The target was a CGNR zinc finger domain-containing protein from Geodermatophilaceae, possibly a single domain of the full protein.

Target sequence: MDYDTYGSNAVELAIDLANADRDDPGWVRAFLDAHTEWFTEGTSLTLPEQDAGQVAQTATLVRDVALAESEPDVMARLNALLALASPRPYATDHDGELHLHYARPDAGAVEQLTTTVAMGLSQVVVQHGWQRLGVCSAEGCGNVYVDTSRNASRRYCSNTCASRSTVAAYRARKRA

The site lay mainly on helices in the target's N-terminal half, with a loop alongside. The starting design was a 67-residue minibinder that met this surface with its first two helices.

Starting binder sequence: SVAEYHLEVLLRQVKKFKDDPKFSSVDYYFMYNQYQQYLKEGGDENTEDAKEVKEFIEKARERYESQ

Folding the sequences together gives this model.
């Protein structure tokens, strides 16, 4: 992994985790199977139940950071996530360029996942501000997103939700 | 604080699942792990809220830790 991929793309893994359909009883395995490229070669994705519980815990904490409405709240929630991850920074050039890595080389899947999402989310919050994280404005959605737009103008997690909300607003106006 | 946040999460989960038959082993281990983190961060287990959470987790324990 290069430096930019680990930092910038890792927040997207965190967002995907926070938005996982947790009413699906196989959701932890489905999430891991959909993101195999995020794990080092040879990492087992068959988790003991205690580790699956940590995936759910991580998903909740990531989501709560994105839902924070004040800097003290985001700080407390982010620090709870970082404590769970217990990142262990080291320098490496395995991918051809010197960079920092935060999960030990022999870490299992849950440690790799927790560390990756915690560090990716931390970099967004510290470098770009916690207000870049938001919750979709579409009725009934509830997904979180990261706002990478120039003017911080994003309100929806997807174009589908944006389109659905425009149609709903038009219909509500027509009935008034 | 971090410990207060862990307890807030746990209380939210108790409220969600006390009337919900979908409580699973994943949910149990989530709450178990979160309670251990609460204690690790200096949480007071003698408050009414902490006792409520602990009681919920203990009642669920037989279904998931002995299997």

Binder helix 1 lay against target Leu61, Asp64, Arg77 and Ala80, while helix 2 ran along the target from Glu49 to Thr60. All structures and effects on binding were computed predictions, with nothing measured. Each variant was made from the baseline, meaning the best design up to that point, and compared with it.

## Variant 1: positions 29, 34 and 37

The edits p.Tyr29Phe/p.Gln34Ala/p.Gln37Glu all fell on binder helix 2. Tyr29 had rested against target Glu49 and Gln50, Gln34 had packed against and hydrogen-bonded to target Gln57, and Gln37 had grazed target Gln57 and Leu84. When these edits were introduced into the baseline, predicted binding declined sharply.

The variant could not be placed reliably on the target and was dropped. Alanine cannot make the side-chain hydrogen bond of Gln34, which may have mattered, but the effects of the three edits were not separated.

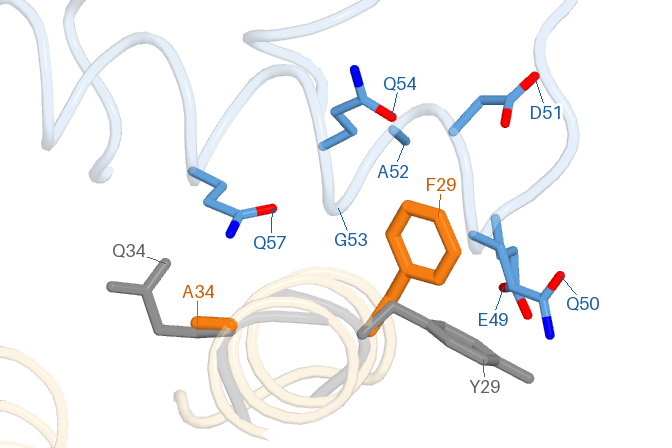
The p.Tyr29Phe/p.Gln34Ala edits overlaid on the baseline pose near target Glu49, Gln50 and Gln57, with old side chains gray, new ones orange and target residues blue. In every panel, a dashed line is a polar contact in that particular model; the discussion ignores those that don't recur across predictions.

## Variant 2: positions 5, 25 and 29

In p.Tyr5Leu/p.Ser25Met/p.Tyr29Ser, both contacting helices changed. On helix 1, Tyr5 had nestled among target Leu61, Asp64, Arg77 and Ala80, hydrogen-bonding to Asp64. On helix 2, Ser25 had hydrogen-bonded to target Glu49, which Tyr29 also touched. The substitutions greatly reduced predicted affinity.

No dependable binding pose emerged, and the baseline stood. Removing two aromatic rings and the serine hydroxyl together probably cost both packing and polar contacts.

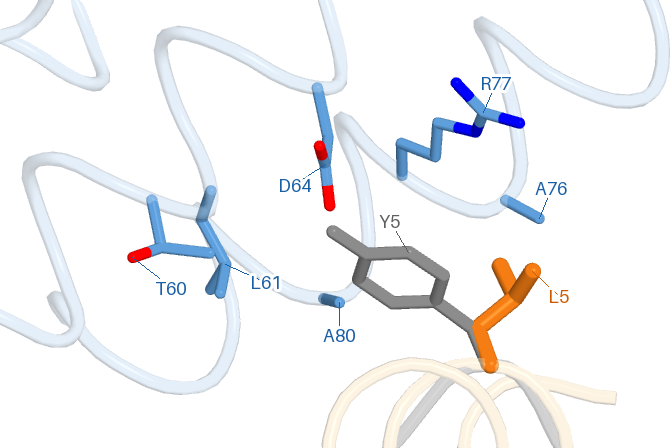
The p.Tyr5Leu edit overlaid on the baseline pose, among target Leu61, Asp64, Arg77 and Ala80.

## Variant 3: positions 12, 30 and 41

This variant carried p.Arg12Val/p.Phe30Leu/p.Glu41Asn. Arg12 on helix 1 had formed a salt bridge with target Asp64. On helix 2, Phe30 had covered target Gly53, Ala56, Gln57 and Thr60, and Glu41 had just brushed target Ala83. There was reason to expect that the edits made binding much weaker.

The modelled placement was uncertain, and the edits were discarded. Valine cannot form a salt bridge, so the change at position 12 was a plausible contributor.

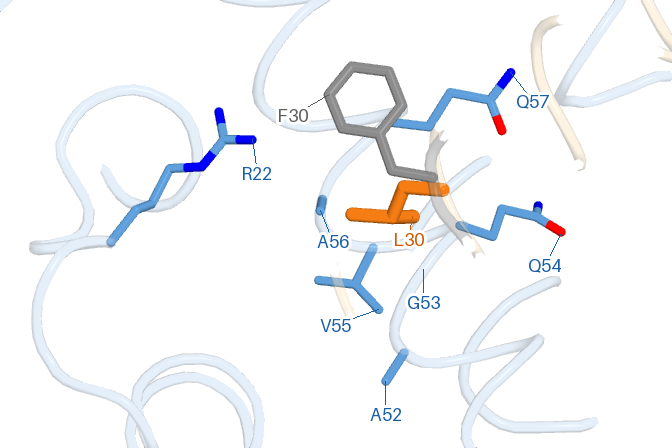
The p.Phe30Leu edit superimposed on the baseline pose, beside target Gly53, Ala56 and Gln57.

## Variant 4: position 13

The single edit p.Gln13Arg replaced a helix 1 glutamine that had no consistent contact with the target. The variant was predicted to bind far worse and was not kept.

It had no reliable pose, and the contacts did not explain the loss.

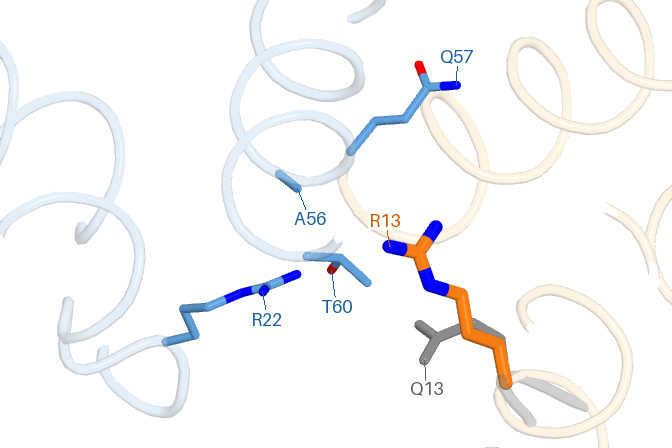
The p.Gln13Arg edit overlaid on the baseline pose, with target Arg22, Ala56, Gln57 and Thr60.

## Variant 5: lysine at position 12

The edit p.Arg12Lys kept the positive charge of the helix 1 residue that paired with target Asp64. When it was introduced into the baseline, computed binding fell steeply, so arginine stayed.

Lys12 made no lasting contact with the target. Charge alone was apparently insufficient: arginine reaches farther, and its flat guanidinium group can offer paired hydrogen bonds to a carboxylate.

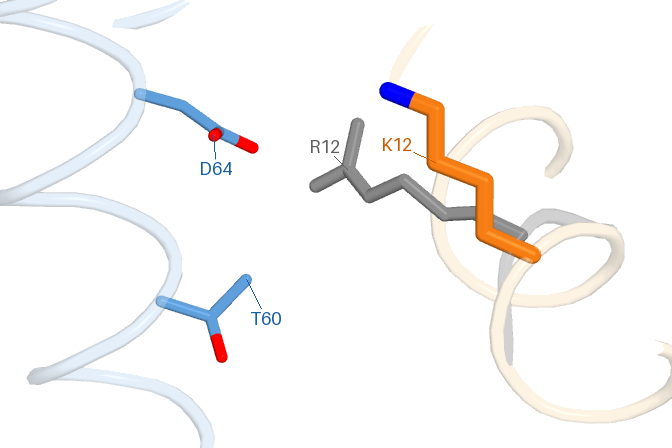
The p.Arg12Lys edit beside target Thr60 and Asp64.

## Variant 6: glutamine at position 12

With p.Arg12Gln, the same partner of target Asp64 became a neutral amide. The substitution reduced predicted affinity by a large margin and was set aside.

Gln12 also failed to hold any target contact. Together with the lysine result, this suggested that the position needed arginine's combination of charge, reach and shape.

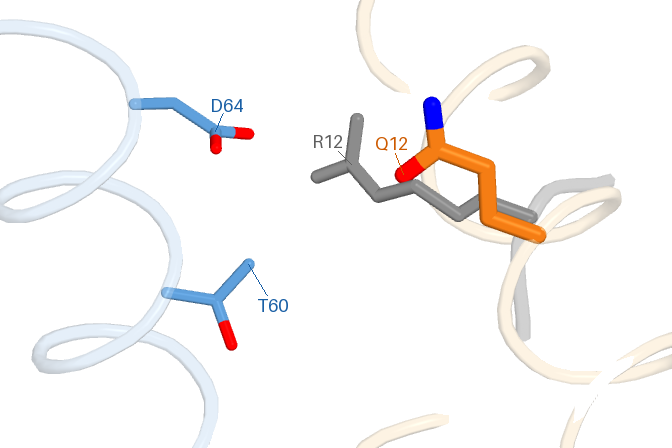
The p.Arg12Gln edit beside target Thr60 and Asp64.

## Variant 7: positions 25, 30 and 34

The edits p.Ser25Glu/p.Phe30Tyr/p.Gln34Leu ran along helix 2. Ser25 and Gln34 had hydrogen-bonded to target Glu49 and Gln57 respectively, with Phe30 lying on the target helix between them. Much weaker binding was to be expected from this combination, and the baseline was retained.

No trustworthy pose was found. Glu25 may have been repelled by target Glu49, and leucine lacks the amide that bonded to target Gln57, but no single cause could be assigned.

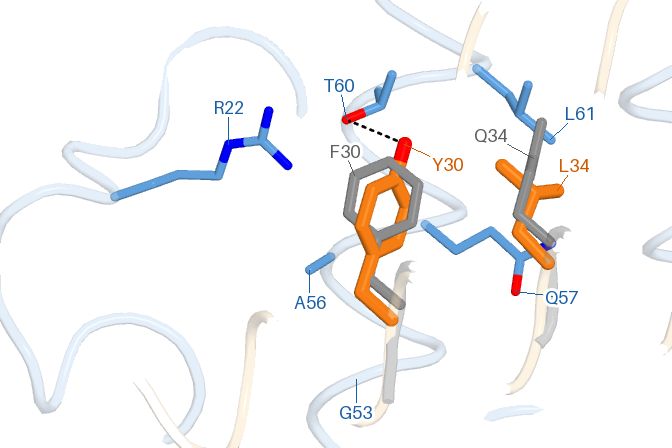
The p.Phe30Tyr/p.Gln34Leu edits near target Gly53, Ala56, Gln57, Thr60 and Leu61.

## Variant 8: glutamate at position 30

The edit p.Phe30Glu put an acid in place of the helix 2 ring that covered target Gly53, Ala56, Gln57 and Thr60. The variant was predicted to bind better and became the baseline.

Glu30 still packed against target Ala56 and Gln57, and it added a salt bridge to Arg22 in the target loop and a hydrogen bond to target Thr60. Its methylene groups probably preserved enough packing while its carboxylate engaged polar partners that phenylalanine had left unused.

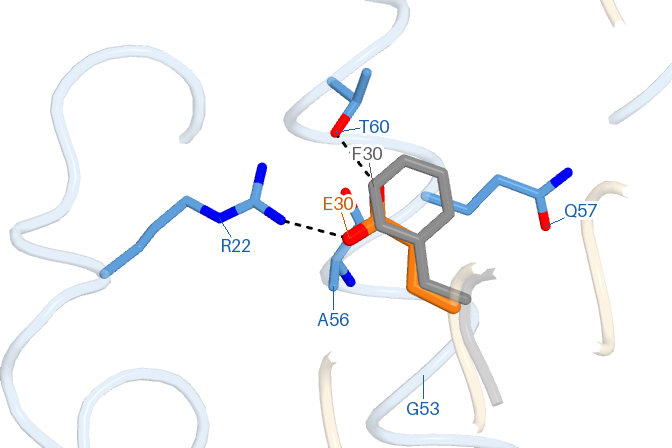
The p.Phe30Glu edit with target Arg22, Gly53, Ala56, Gln57 and Thr60.

## Variant 9: position 16

In p.Lys16Arg, a helix 1 lysine without a stable target contact was exchanged for another basic residue. When this edit entered the baseline, predicted binding held about steady, and it was not carried forward.

Arg16 came near the similarly charged target Arg22. Any repulsion between them seemed too small to matter.

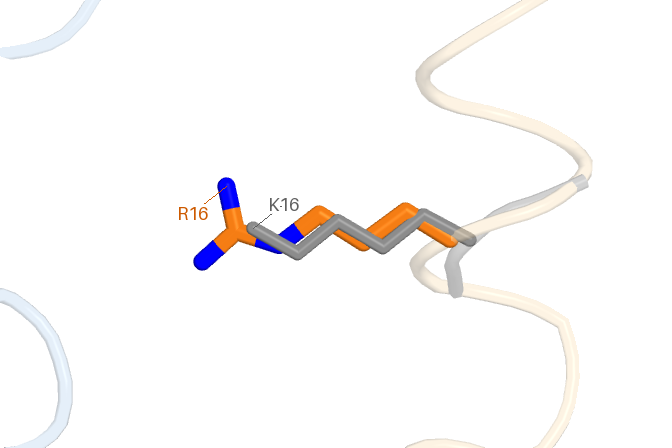
The p.Lys16Arg edit, with no target residue near enough to be drawn.

## Variant 10: positions 29, 33 and 41

The edits p.Tyr29Phe/p.Asn33Tyr/p.Glu41Leu lay on helix 2. Tyr29 had leaned on target Glu49 and Gln50, Asn33 had hydrogen-bonded to target Gln50, including its backbone, and Glu41 had skimmed target Ala83. The substitutions enhanced predicted affinity, and all three joined Glu30 in the baseline.

Phe29 kept the same packing partners, while Leu41 had no persistent contact. Tyr33 lay against target Gln50 and Gln54 and made a backbone hydrogen bond with target Gln57. The broader surface of its ring was one possible source of the gain, although no variant isolated that edit.

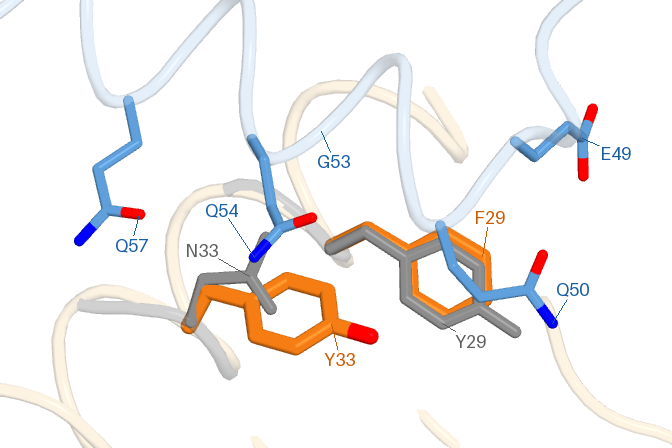
The p.Tyr29Phe/p.Asn33Tyr edits beside target Glu49, Gln50, Gln54 and Gln57.

## Variant 11: tyrosine at position 30

The edit p.Glu30Tyr replaced the glutamate that bonded to target Arg22 and Thr60 and rested on target Ala56 and Gln57. There was reason to expect far weaker binding, so Glu30 remained.

The variant's position on the target was unresolved. Tyrosine could not supply the charge for the salt bridge, and it may also have been too long for a space that had accommodated phenylalanine.

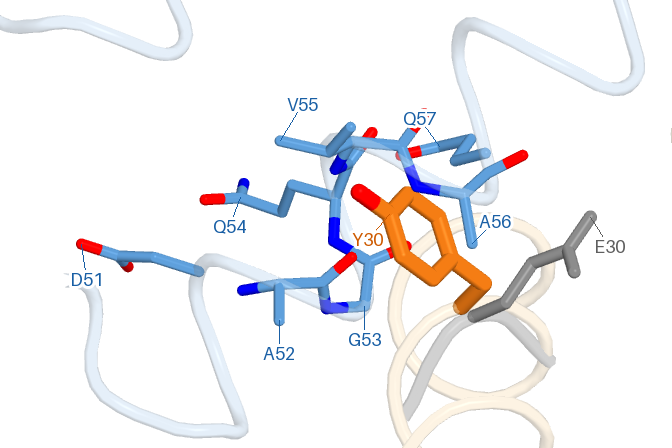
The p.Glu30Tyr edit overlaid on the baseline pose, near target Gly53, Ala56 and Gln57.

## Variant 12: position 6

The edit p.His6Arg changed a helix 1 histidine that, in this baseline, sat against target Leu61. The variant bound much worse in the prediction and was dropped.

Arg6 instead contacted target Ala80 and hydrogen-bonded to its backbone. Elsewhere, the backbone hydrogen bond between binder Tyr33 and target Gln57 disappeared, suggesting that the longer side chain had disturbed how the binder was seated.

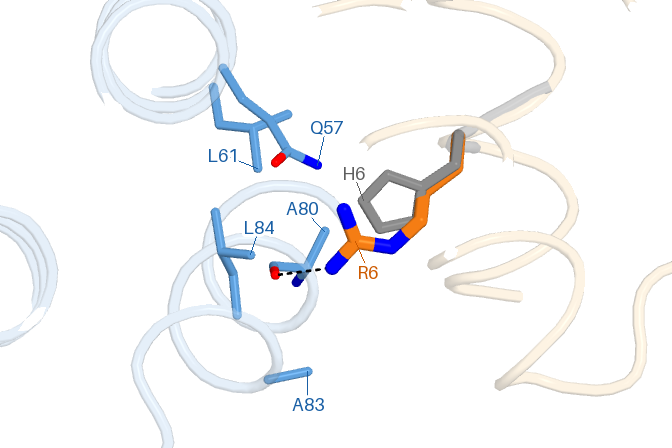
The p.His6Arg edit among target Gln57, Leu61, Ala80, Ala83 and Leu84.

## Variant 13: position 37

Here p.Gln37Glu appeared alone, changing a helix 2 residue in light contact with target Gln57, Ala83 and Leu84. When it was introduced into the baseline, modelled binding declined severely, and glutamine was kept.

There was no reliable pose to inspect. Because the two side chains are nearly the same size, the likely cost was placing a charge beside nonpolar target Ala83 and Leu84. The same edit may have contributed in variant 1.

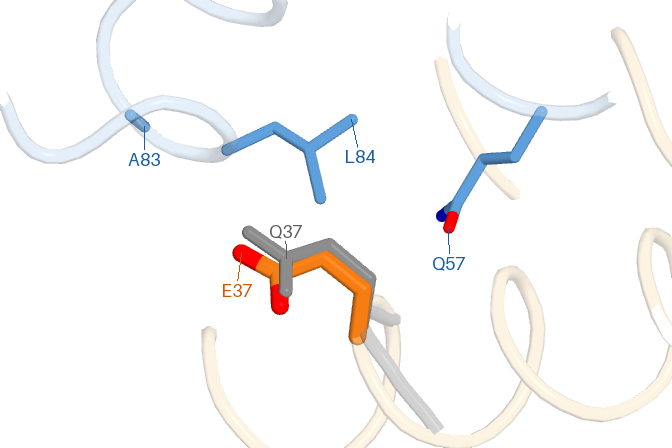
The p.Gln37Glu edit superimposed on the baseline pose, with target Gln57, Ala83 and Leu84.

## Variant 14: leucine at position 13

The edit p.Gln13Leu replaced a helix 1 glutamine that now grazed target Thr60. The substitution was roughly neutral for predicted affinity and was not adopted.

Leu13 made no regular target contact. The glutamine thus seemed dispensable, and the earlier loss with arginine may have reflected its charge or length, though that was on a different baseline.

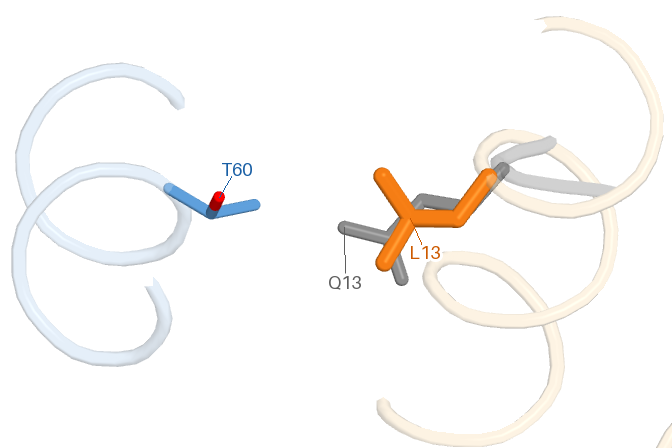
The p.Gln13Leu edit near target Thr60.

## Variant 15: positions 29, 30 and 33

The edits p.Phe29Tyr/p.Glu30Phe/p.Tyr33Asn restored three starting residues while leaving Leu41. Phe29 had touched target Glu49 and Gln50, Glu30 had bonded to target Arg22 and Thr60, and Tyr33 had engaged target Gln50, Gln54 and Gln57. The prediction gave reason to expect much weaker binding, and the baseline stood.

Tyr29 kept the same neighbors, Phe30 offered only packing, and Asn33 returned to hydrogen-bonding with target Gln50. Leu41 could not sustain the gains alone, and the changed contacts at positions 30 and 33 were the likeliest explanation.

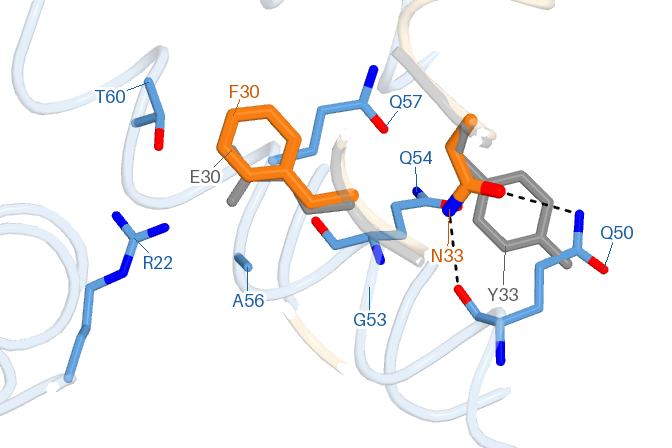
The p.Glu30Phe/p.Tyr33Asn edits with target Arg22, Gln50, Gln54, Gln57 and Thr60.

## The resulting design

The best design was variant 10, which carried p.Tyr29Phe/p.Phe30Glu/p.Asn33Tyr/p.Glu41Leu relative to the start. It was predicted to bind far better than the starting design, with a confidently modelled interface.

Final binder sequence: SVAEYHLEVLLRQVKKFKDDPKFSSVDYFEMYYQYQQYLKLGGDENTEDAKEVKEFIEKARERYESQ

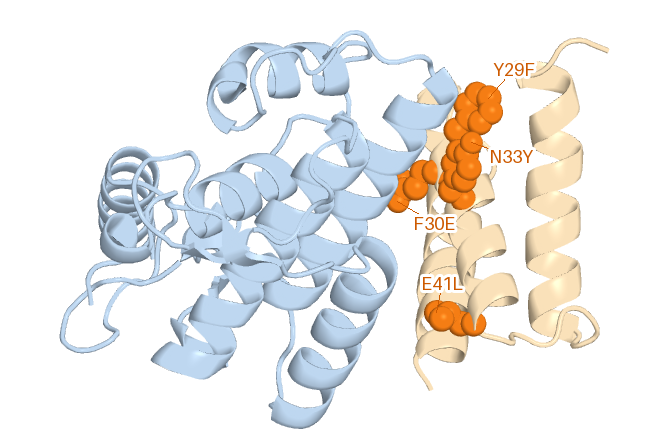
The whole final complex, with the target pale blue, the binder pale orange and side chains that differ from the start shown as orange spheres.

## What the predictions favored

On binder helix 1, the predictions favored arginine at position 12 to pair with target Asp64, and histidine over arginine at position 6, against target Leu61. Binder Tyr5 supplied broad packing and a hydrogen bond to target Asp64, Val2 touched target Ala80, and loop residue Lys22 formed a salt bridge with target Asp23, although none of these three was tested alone.

On helix 2, the clearest preference was glutamate at position 30, reaching target Arg22 and Thr60. The favored design also had aromatic rings at positions 29 and 33 over target Glu49, Gln50 and Gln54. It kept polar Ser25 and Gln34 for hydrogen bonds to target Glu49 and Gln57. Evidence for those four positions came only from combined edits.

The predictions argued against lysine or glutamine at binder position 12, arginine at 6 or 13, tyrosine at 30 and glutamate at 37. They favored an added charge where it met an opposite one, and could penalize it heavily elsewhere, even at positions that had hardly touched the target.